# Side-chain swaps in a nanobody against YwnH

The target was the putative phosphinothricin acetyltransferase YwnH: MTLRLAEHRDLEAVVAIYNSTIASRMVTADTEPVTPEDRMEWFSGHTESRPLYVAEDENGNVAAWISFETFYGRPAYNKTAEVSIYIDEACRGKGVGSYLLQEALRIAPNLGIRSLMAFIFGHNKPSLKLFEKHGFAEWGLFPGIAEMDGKRYDLKILGRELS

The starting nanobody binder, numbered sequentially along its chain: QVQLVESGGGLVQAGGSLRLSCAASGFTFSKAAAYWYRQAPGKEREWVAAITSSGSYIRYADSVKGRFTISRDNAKNTVYLQMNSLKPEDTAVYYCNVVSYLSFARSLEYWGQGTQVTVSA

A model of the two together, with the target as the first chain:
């Protein structure tokens, strides 16, 4: 896979990859697909310091993305960011997650980030294991705060300091 | 303390025009996307138009494209919907919706109470 900065033409692919993860109930609290119009603002709000990357497969198709988000936007948090990694369901289980997380960890210090955080459901064991393998630790737990299909789920905050 | 107040609705003849406004207070409007939705009697609420916080991207539902124009004035914390060539099918309650994104999956969302638009034959 080849990582590059997202361009406007990638919006539909970015949304489609996110929507591919909804059915599992493992990744997102959204239970219905979102539209490109719903995320135009989120997409266009990325900057050099908080970028959006897309990962292209060997055929040039966008198959995954990495986003860096500002945490709260208060000056005291300027060196803290949230990272999100989304992989098309068809591409899961091929070492893609580890590659993308390694790339995020390589990129983040150059963005002035000291603390990197991820919000992961407590039942999403594959993602928890992936992040823990790369030096993330549990910094927070919100017990039972997500409800999907009549069931309650924990939300975990995993965090890592960067040199 | 957050308020979205729609205005500009009313009764109009087919082929006529109306301009809806949505005035926002109690949050940072200039960093929020704005949307118009409508709901006709007995129907589900449907999306009409969207504009990004900067105004750099604008989208319309196919049913209103070419007849409706969304715009915003961030200095006045207001989003507008100019509705031209109105049809009886445009009769609905029109709702203002604003959204600030913290991440792809996390957002702050607010809705107005709606303004009635009635288009007579």
């Amino acid at each position: 896979m080849t990582l590059r900065l997202a361009e406007h033409r990638d919006l539909e692919a970015v949304v489609a990859i996110y929507n591919s993860t909804i059915a599992s109930r493992m990744v997102t609290a959204d239970t219905e697909p979102v539209t490109p119009e719903d995320r135009m603002e989120w997409f266009s709000g990325h900057t050099e310091s908080r970028p959006l990357y897309v990962a292209e497969d060997e055929n040039g198709n966008v198959a995954a993305w990495i986003s860096f988000e500002t945490f709260y936007g208060r000056p005291a948090y300027n060196k803290t960011a949230e990272v999100s990694i989304y992989i098309d369901e068809a591409c899961r289980g091929k070492g893609v997650g580890s590659y993308l997380l390694q790339e995020a960890l390589r990129i983040a210090p150059n963005l002035g980030i000291r603390s990197l955080m991820a919000f992961i459901f407590g039942h999403n064991k594959p993602s928890l294991k992936l992040f823990e393998k790369h030096g993330f630790a549990e910094w927070g737990l919100f017990p039972g705060i997500a409800e999907m299909d009549g069931k309650r789920y924990d939300l975990k905050i995993l965090g890592r300091e960067l040199s | 303390q957050v308020q979205l107040v729609e205005s500009g609705g009313g009764l109009v003849q087919a082929g006529g025009s109306l301009r809806l406004s949505c005035a926002a207070s109690g949050f940072t409007f200039s960093k929020a996307a704005a949307y118009w939705y409508r709901q006709a009697p007995g129907k589900e609420r449907e999306w009409v138009a969207a504009i990004t916080s900067s105004g750099s991207y604008i989208r319309y539902a196919d049913s209103v494209k070419g007849r409706f124009t969304i715009s915003r004035d961030n200095a006045k914390n207001t989003v507008y919907l100019q509705m031209n060539s109105l049809k009886p099918e445009d009769t609905a309650v029109y709702y203002c919706n604003v959204v600030s994104y913290l991440s792809f999956a996390r957002s702050l969302e607010y809705w107005g109470q709606g303004t009635q638009v009635t288009v007579s034959a």

All structures and binding effects described here came from computed predictions, not laboratory measurements.

## Candidate 1

The binder's CDR2 took Ser53 to Lys and Tyr57 to Asn, and its CDR3 took Ser103 to Lys and Ala105 to Tyr. On the target, Ser53 had hydrogen-bonded to Glu41, Tyr57 had rested against His8, Met40 and Ser44, Ser103 against Glu69, and Ala105 against Tyr18.

According to the structural model, these swaps greatly decreased binding. No reliable pose emerged. Larger side chains may have crowded the interface, but no single swap could be blamed.

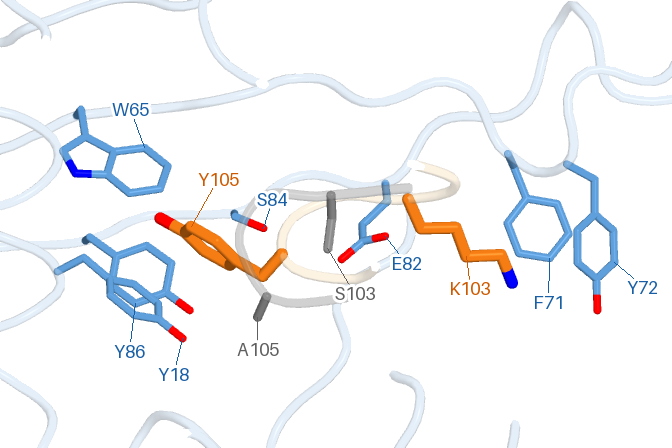
Ser103 to Lys and Ala105 to Tyr, overlaid on the earlier pose near target Tyr18, Trp65 and Glu82, with old side chains gray, new ones orange and target residues blue. Each close-up shows one of several predicted models, with close polar atoms joined by dashes; a bond that most other predictions lack is treated as absent in the text.

## Candidate 2

In CDR2, Thr52 went to Ser. The threonine had packed against the target's Met40.

Predicted affinity fell below that of the parent sequence, still the starting design. Serine lost the methionine contact and only grazed target Glu41, suggesting that threonine's methyl group supplied useful nonpolar packing.

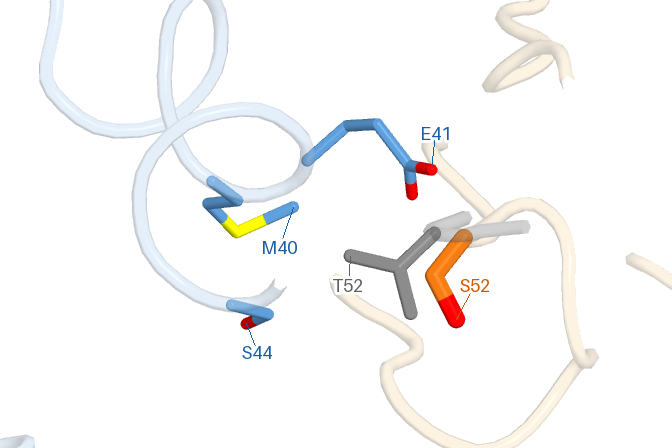
Thr52 to Ser beside target Met40, Glu41 and Ser44.

## Candidate 3

CDR3 received Tyr101 to Phe and Phe104 to Pro. Tyr101 had hydrogen-bonded to the target's Asp38 backbone and Arg39, and packed against Arg39, Glu41 and Trp42. Phe104 had nestled among target Val15, Tyr18, Val34, Arg39, Trp42 and Trp65, its backbone bonding to Arg39.

This variant was predicted to bind better and became the parent sequence. Phe101 kept the packing without the hydrogen bonds. Pro104 kept the backbone bond and lay against target Trp42, Trp65 and Ser84, while binder Ser103 loosened from target Glu69. Proline may have stiffened the loop in a suitable shape, though the swaps were not separated.

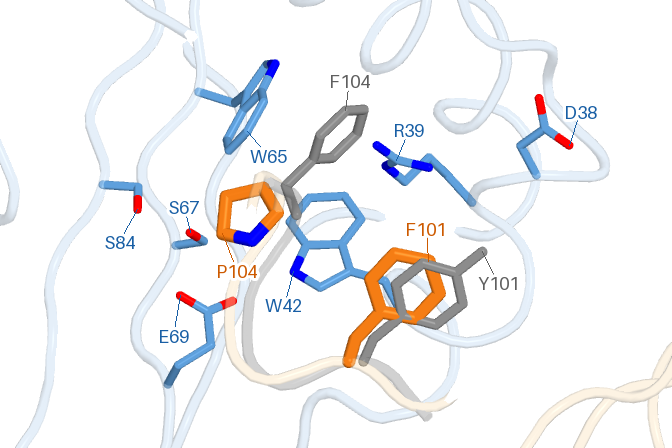
Phe104 to Pro and Tyr101 to Phe near target Arg39, Trp42 and Trp65.

## Candidate 4

The swaps were Leu102 to Ile and Pro104 to Glu, both in CDR3. Leu102 had skimmed the target's Glu69, Thr70 and Glu82, and Pro104 had lain against its Trp42, Trp65 and Ser84.

In the model, the pair sharply decreased binding and left no dependable pose. Burying a negative charge among tryptophans could have been costly, as could isoleucine's branching near the backbone.

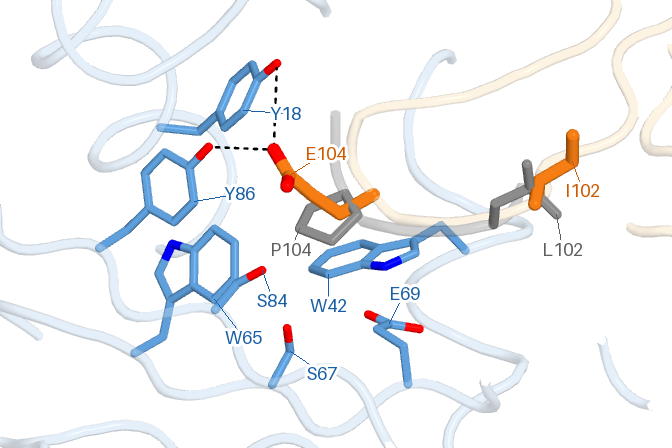
Pro104 to Glu and Leu102 to Ile near target Trp42, Trp65 and Glu69.

## Candidate 5

CDR3 took Ser103 to Gly and Ala105 to Asp. The serine had brushed target Trp42, Glu69 and Glu82, and the alanine had leaned on target Tyr18.

Computed affinity stood about level with that of the parent sequence, which was retained. Gly103 still brushed Trp42 and Glu69. Asp105 kept Tyr18, reached target Thr28 and hydrogen-bonded to the target's Ala29 backbone, while binder Pro104 gained Glu69. The cost of stripping water from aspartate may have offset these gains.

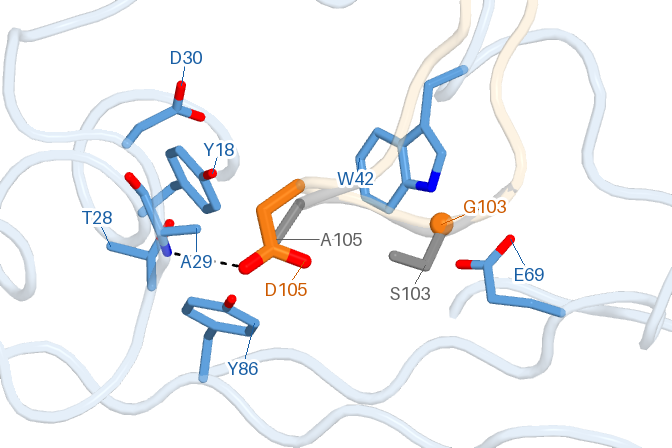
Ala105 to Asp and Ser103 to Gly near target Tyr18, Thr28, Ala29 and Trp42.

## Candidate 6

Tyr35 to Asp in CDR1 joined Phe101 to Tyr, Pro104 to Val and Arg106 to Thr in CDR3. Tyr35 had bonded to the target's Glu37 backbone, and Phe101 and Pro104 had flanked its Trp42. Arg106 had formed a salt bridge with target Glu82 and touched Phe119.

The prediction was far weaker binding, with no trustworthy pose. Removing the salt bridge and placing aspartate near an acidic helix were both plausible causes.

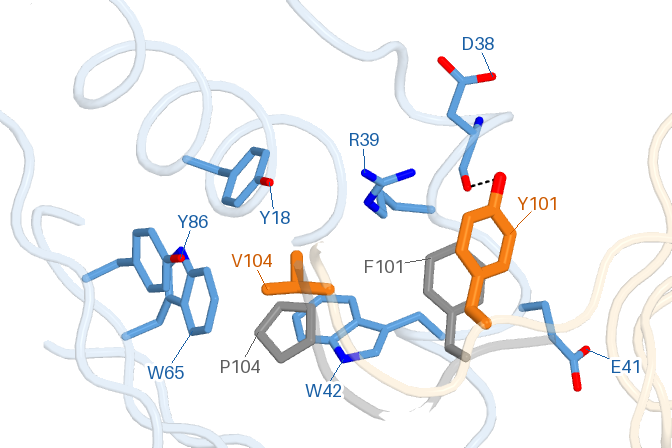
Pro104 to Val and Phe101 to Tyr near target Arg39, Trp42 and Trp65.

## Candidate 7

This candidate combined Ala33 to Val in CDR1, Ser53 to Pro and Tyr57 to Ser in CDR2, and Phe101 to Thr in CDR3. Ala33, Ser53 and Phe101 had all met the target's Glu41, and Tyr57 had covered its His8, Met40 and Ser44.

According to the model, binding decreased greatly, and the binder could not be placed with confidence. Proline lacks serine's hydrogen-bond donors and threonine lacks an aromatic face, so the hold around Glu41 probably suffered in several ways.

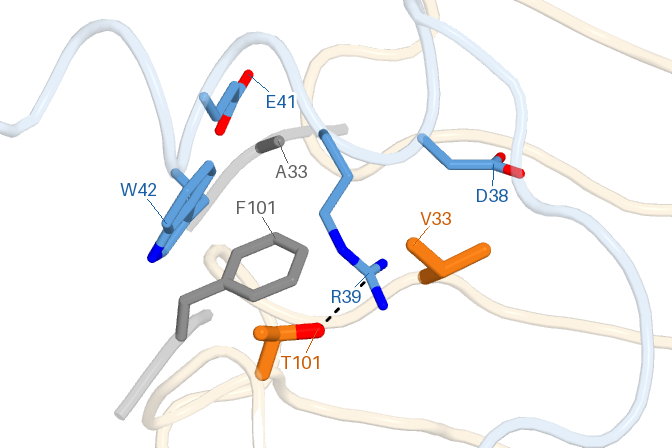
Phe101 to Thr and Ala33 to Val near target Arg39, Glu41 and Trp42.

## Candidate 8

Ser54 to Thr and Tyr57 to Asp in CDR2 accompanied Ser103 to Gly and Ala105 to Asp in CDR3. Ser54 had made no lasting contact. On the target, Tyr57 had touched His8, Met40 and Ser44, Ala105 had touched Tyr18, and Ser103 had only grazed the surface.

Predicted affinity rose above that of the parent sequence, and all four swaps were carried forward. Asp57 hydrogen-bonded to target His8 and kept Met40, and Asp105 bonded to target Thr28 and the Ala29 backbone. Thr54 stayed clear and Gly103 remained marginal.

Binder Arg59 gained a salt bridge to target Glu12, binder Ala50 and Pro104 reached target Met40 and Glu69 respectively, and binder Arg106 left target Phe119. Since the CDR3 pair alone had been neutral, the gain probably needed the CDR2 changes, perhaps Asp57 especially.

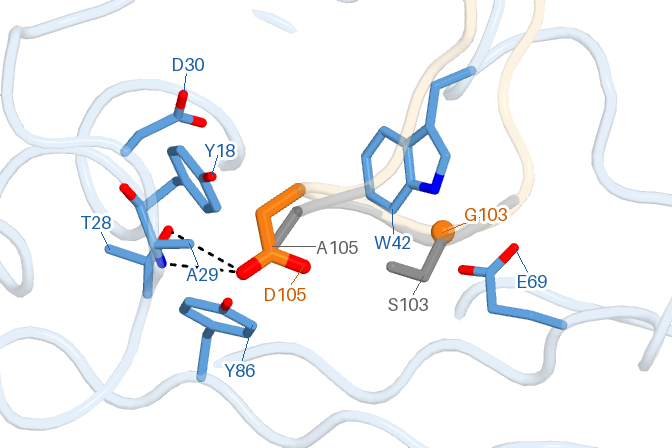
Ala105 to Asp and Ser103 to Gly beside target Tyr18, Thr28, Ala29 and Glu69.

## Candidate 9

Ala32 went to Asp in CDR1 and Gly103 to Leu in CDR3. The alanine had lightly touched target Glu41, and the glycine target Trp42 and Glu69.

This variant was expected to bind far worse, and it yielded no convincing pose. Aspartate may have repelled Glu41, or leucine may have overfilled a spot that had accommodated serine and glycine.

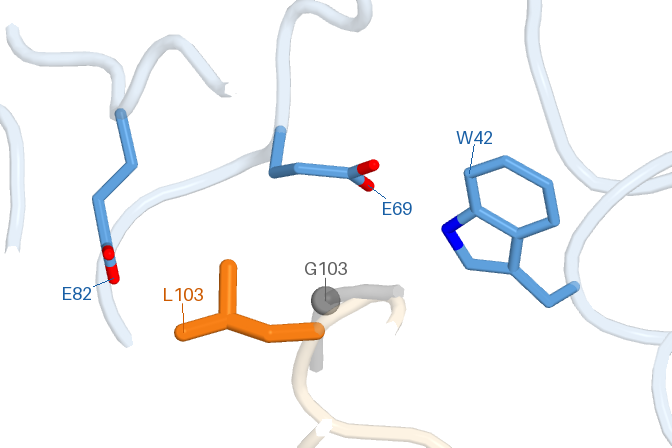
Gly103 to Leu near target Trp42, Glu69 and Glu82.

## Candidate 10

CDR2 took Ala50 to Thr, Ile51 to Pro and Thr52 to Asp, and CDR3 took Asp105 to Ser. Ala50 and Thr52 had packed against target Met40, which Ile51 had skimmed. Asp105 had engaged target Tyr18, Thr28 and Ala29.

Modelled binding decreased steeply, without a reliable pose. Proline could have distorted the binder's strand, and a charge at 52 seemed ill suited to methionine, but neither was tested alone.

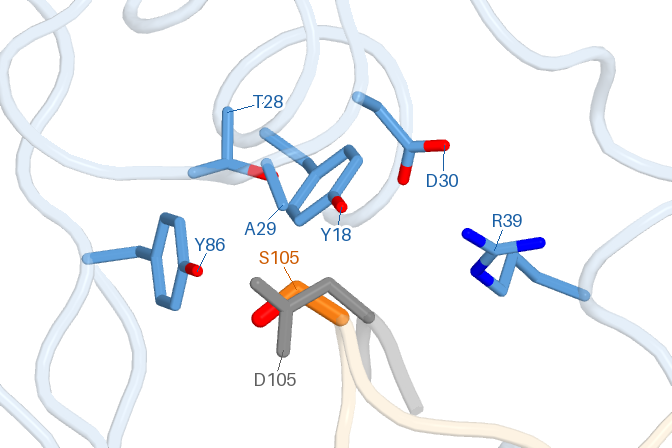
Asp105 to Ser beside target Tyr18, Thr28 and Ala29.

## Candidate 11

In CDR2, Ser53 went to Thr. The serine had hydrogen-bonded to target Glu41 through both backbone and side chain.

Computed affinity stood far below that of the parent sequence. Yet threonine kept those bonds, and both it and binder Thr52 now packed against Glu41. The contacts did not explain the loss, although the added methyl may have strained a tight fit.

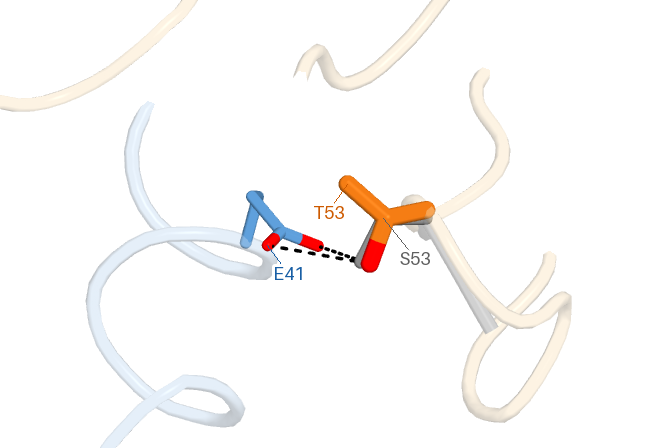
Ser53 to Thr beside target Glu41.

## Candidate 12

Val99, in CDR3, went to Leu. The valine had just reached target Glu41.

Here the prediction was weaker binding. Leucine brushed both Asp38 and Glu41 on the target, possibly bringing nonpolar bulk near charges that preferred water.

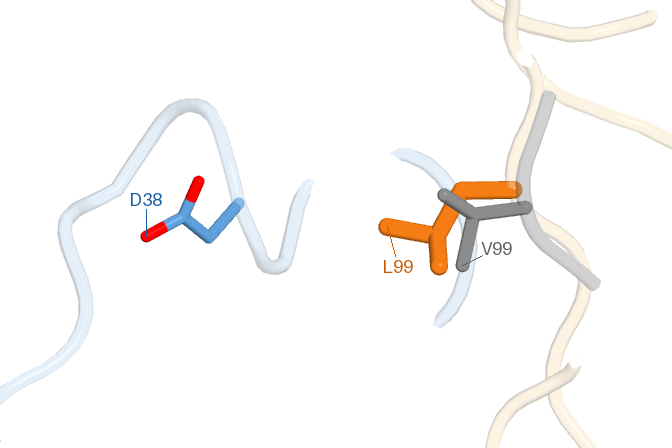
Val99 to Leu near target Asp38.

## Candidate 13

In CDR1, Ala33 went to Gly. The alanine had pressed against target Glu41.

According to the structural model, this swap increased binding, and the variant became the parent sequence. Glycine only grazed Glu41, while binder Asp105 gained packing against target Thr28. Removing the methyl may have let the glutamate settle more comfortably.

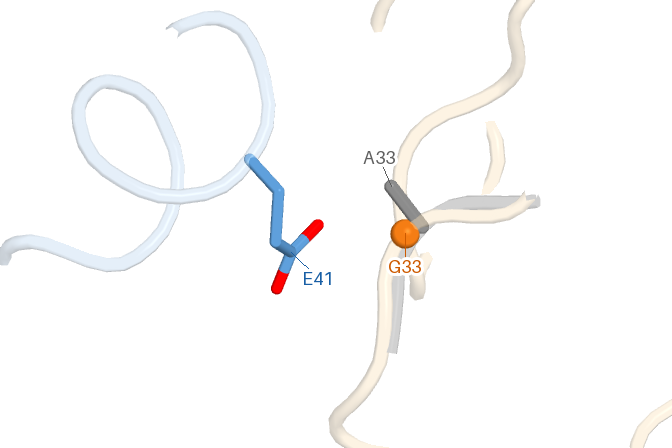
Ala33 to Gly beside target Glu41.

## Candidate 14

Leu108, in CDR3, went to Ile. The leucine had made no consistent target contact.

Predicted affinity stayed about level with that of the parent sequence, which was kept. Isoleucine also stood clear of the target, probably explaining why this conservative swap mattered little.

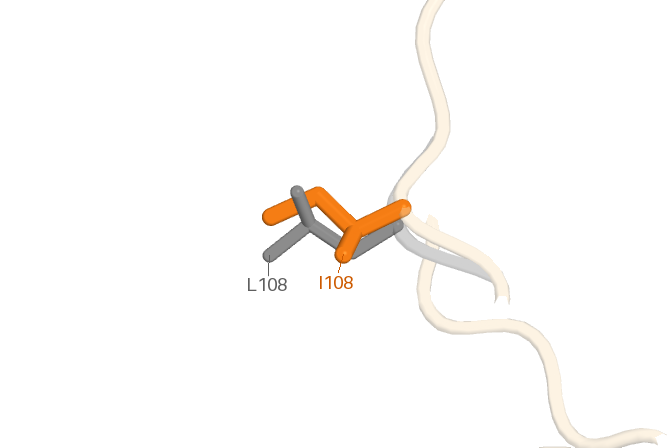
Leu108 to Ile, with no target residue near enough to draw.

## Candidate 15

In CDR3, Asp105 went to Lys. The aspartate had packed against target Tyr18 and Thr28 and bonded to Thr28 and the Ala29 backbone.

This variant was predicted to bind much worse. Lysine kept the packing but bonded instead to the backbones of target Val27 and Phe119. Since alanine had been tolerated here, lysine's length or positive charge was a likelier cause than the lost bonds alone.

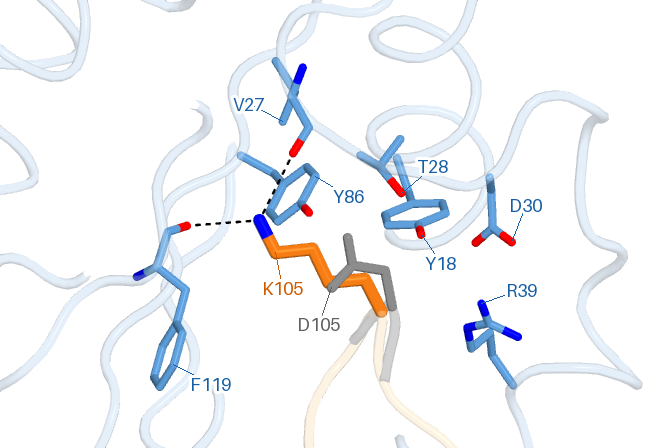
Asp105 to Lys among target Tyr18, Val27, Thr28 and Phe119.

## Candidate 16

The swaps were Gly33 to Thr in CDR1, Ser56 to Thr and Ile58 to Thr in CDR2, and Asp105 to Phe in CDR3. The first three positions had skimmed target Glu41, Ser44 and Met40 respectively, while Asp105 had held the target's Thr28 and Ala29 loop.

In the model, binding decreased greatly and no credible pose remained. Added bulk at 33 or 105 was a reasonable but unproven explanation.

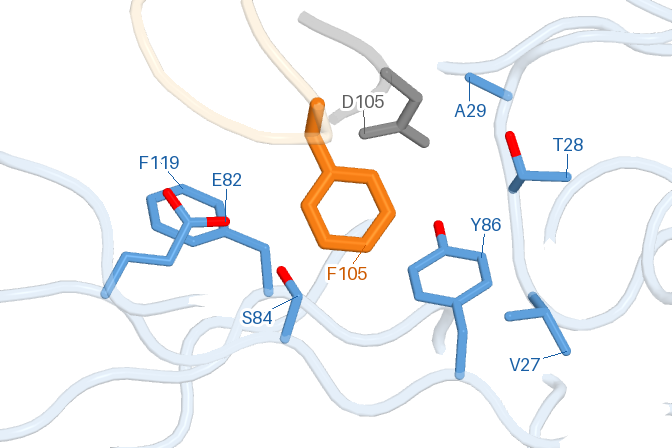
Asp105 to Phe, overlaid on the earlier pose near target Val27, Thr28 and Ala29.

## Candidate 17

CDR3 received Leu102 to Val and Pro104 to Arg. Leu102 had grazed target Glu69, Thr70 and Glu82. Pro104 had packed against target Trp42, Trp65, Glu69, Ser84 and Tyr86, its backbone bonding to Arg39.

Computed affinity fell far below that of the parent sequence. Val102 drew clear of the target. Arg104 formed a salt bridge with target Glu82 and hydrogen bonds to Ser84 and Tyr86, but lost Trp65 and Arg39. Binder Arg59 also lost its bridge to target Glu37, and binder Asp105 its packing against target Tyr18 and Thr28. The new polar contacts apparently came at the expense of the wider fit.

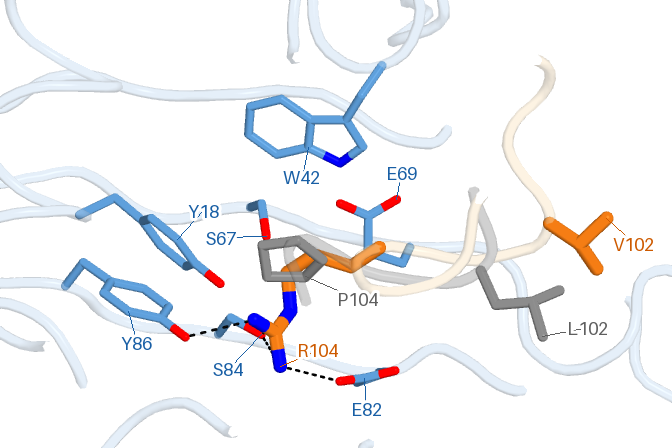
Pro104 to Arg and Leu102 to Val near target Trp42, Glu82, Ser84 and Tyr86.

## The final design and what the predictions favored

Candidate 13 was the best overall, with a confidently modelled interface and far stronger predicted binding than the start. It carried the new residues Gly33, Thr54, Asp57, Phe101, Gly103, Pro104 and Asp105.

Its sequence was: QVQLVESGGGLVQAGGSLRLSCAASGFTFSKAGAYWYRQAPGKEREWVAAITSTGSDIRYADSVKGRFTISRDNAKNTVYLQMNSLKPEDTAVYYCNVVSFLGPDRSLEYWGQGTQVTVSA

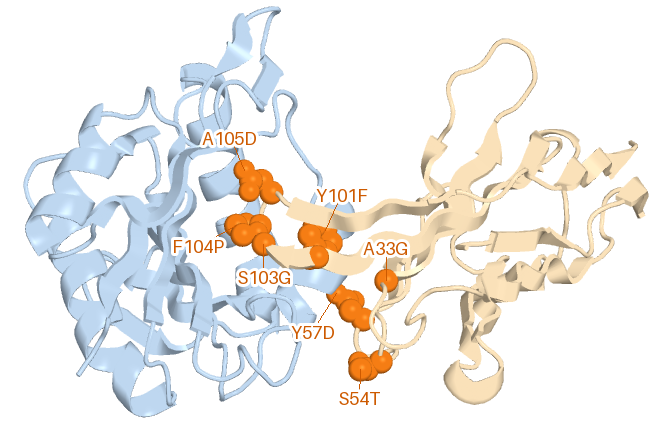
The final complex, with the target pale blue, the binder pale orange and the changed side chains as orange spheres.

Along the target's helices, the predictions favored a close, uncrowded fit. Target Glu41 suited a small hydrogen-bonding serine at binder position 53 and glycine at 33. Target Met40 suited nonpolar packing from binder Ala50 and Thr52. Binder Asp57 bonded to target His8, binder Arg59 paired with target Glu12 and Glu37, and binder Tyr35 and Trp47 also rested on Glu37.

In CDR3, the predictions favored an aromatic ring at 101 against target Arg39 and Trp42, a small residue at 103, and compact proline at 104 against target Trp42 and Trp65. A short side chain suited 105, where aspartate bonded to target Thr28 and Ala29, and binder Arg106 paired with target Glu82. Several of these preferences rested on grouped swaps or on residues never varied alone.

The predictions argued against extra bulk at 53 or 99, trimming Thr52 to Ser, lysine at 105 and, less certainly, charged residues at 104. Additional contacts were no guarantee of better predicted binding.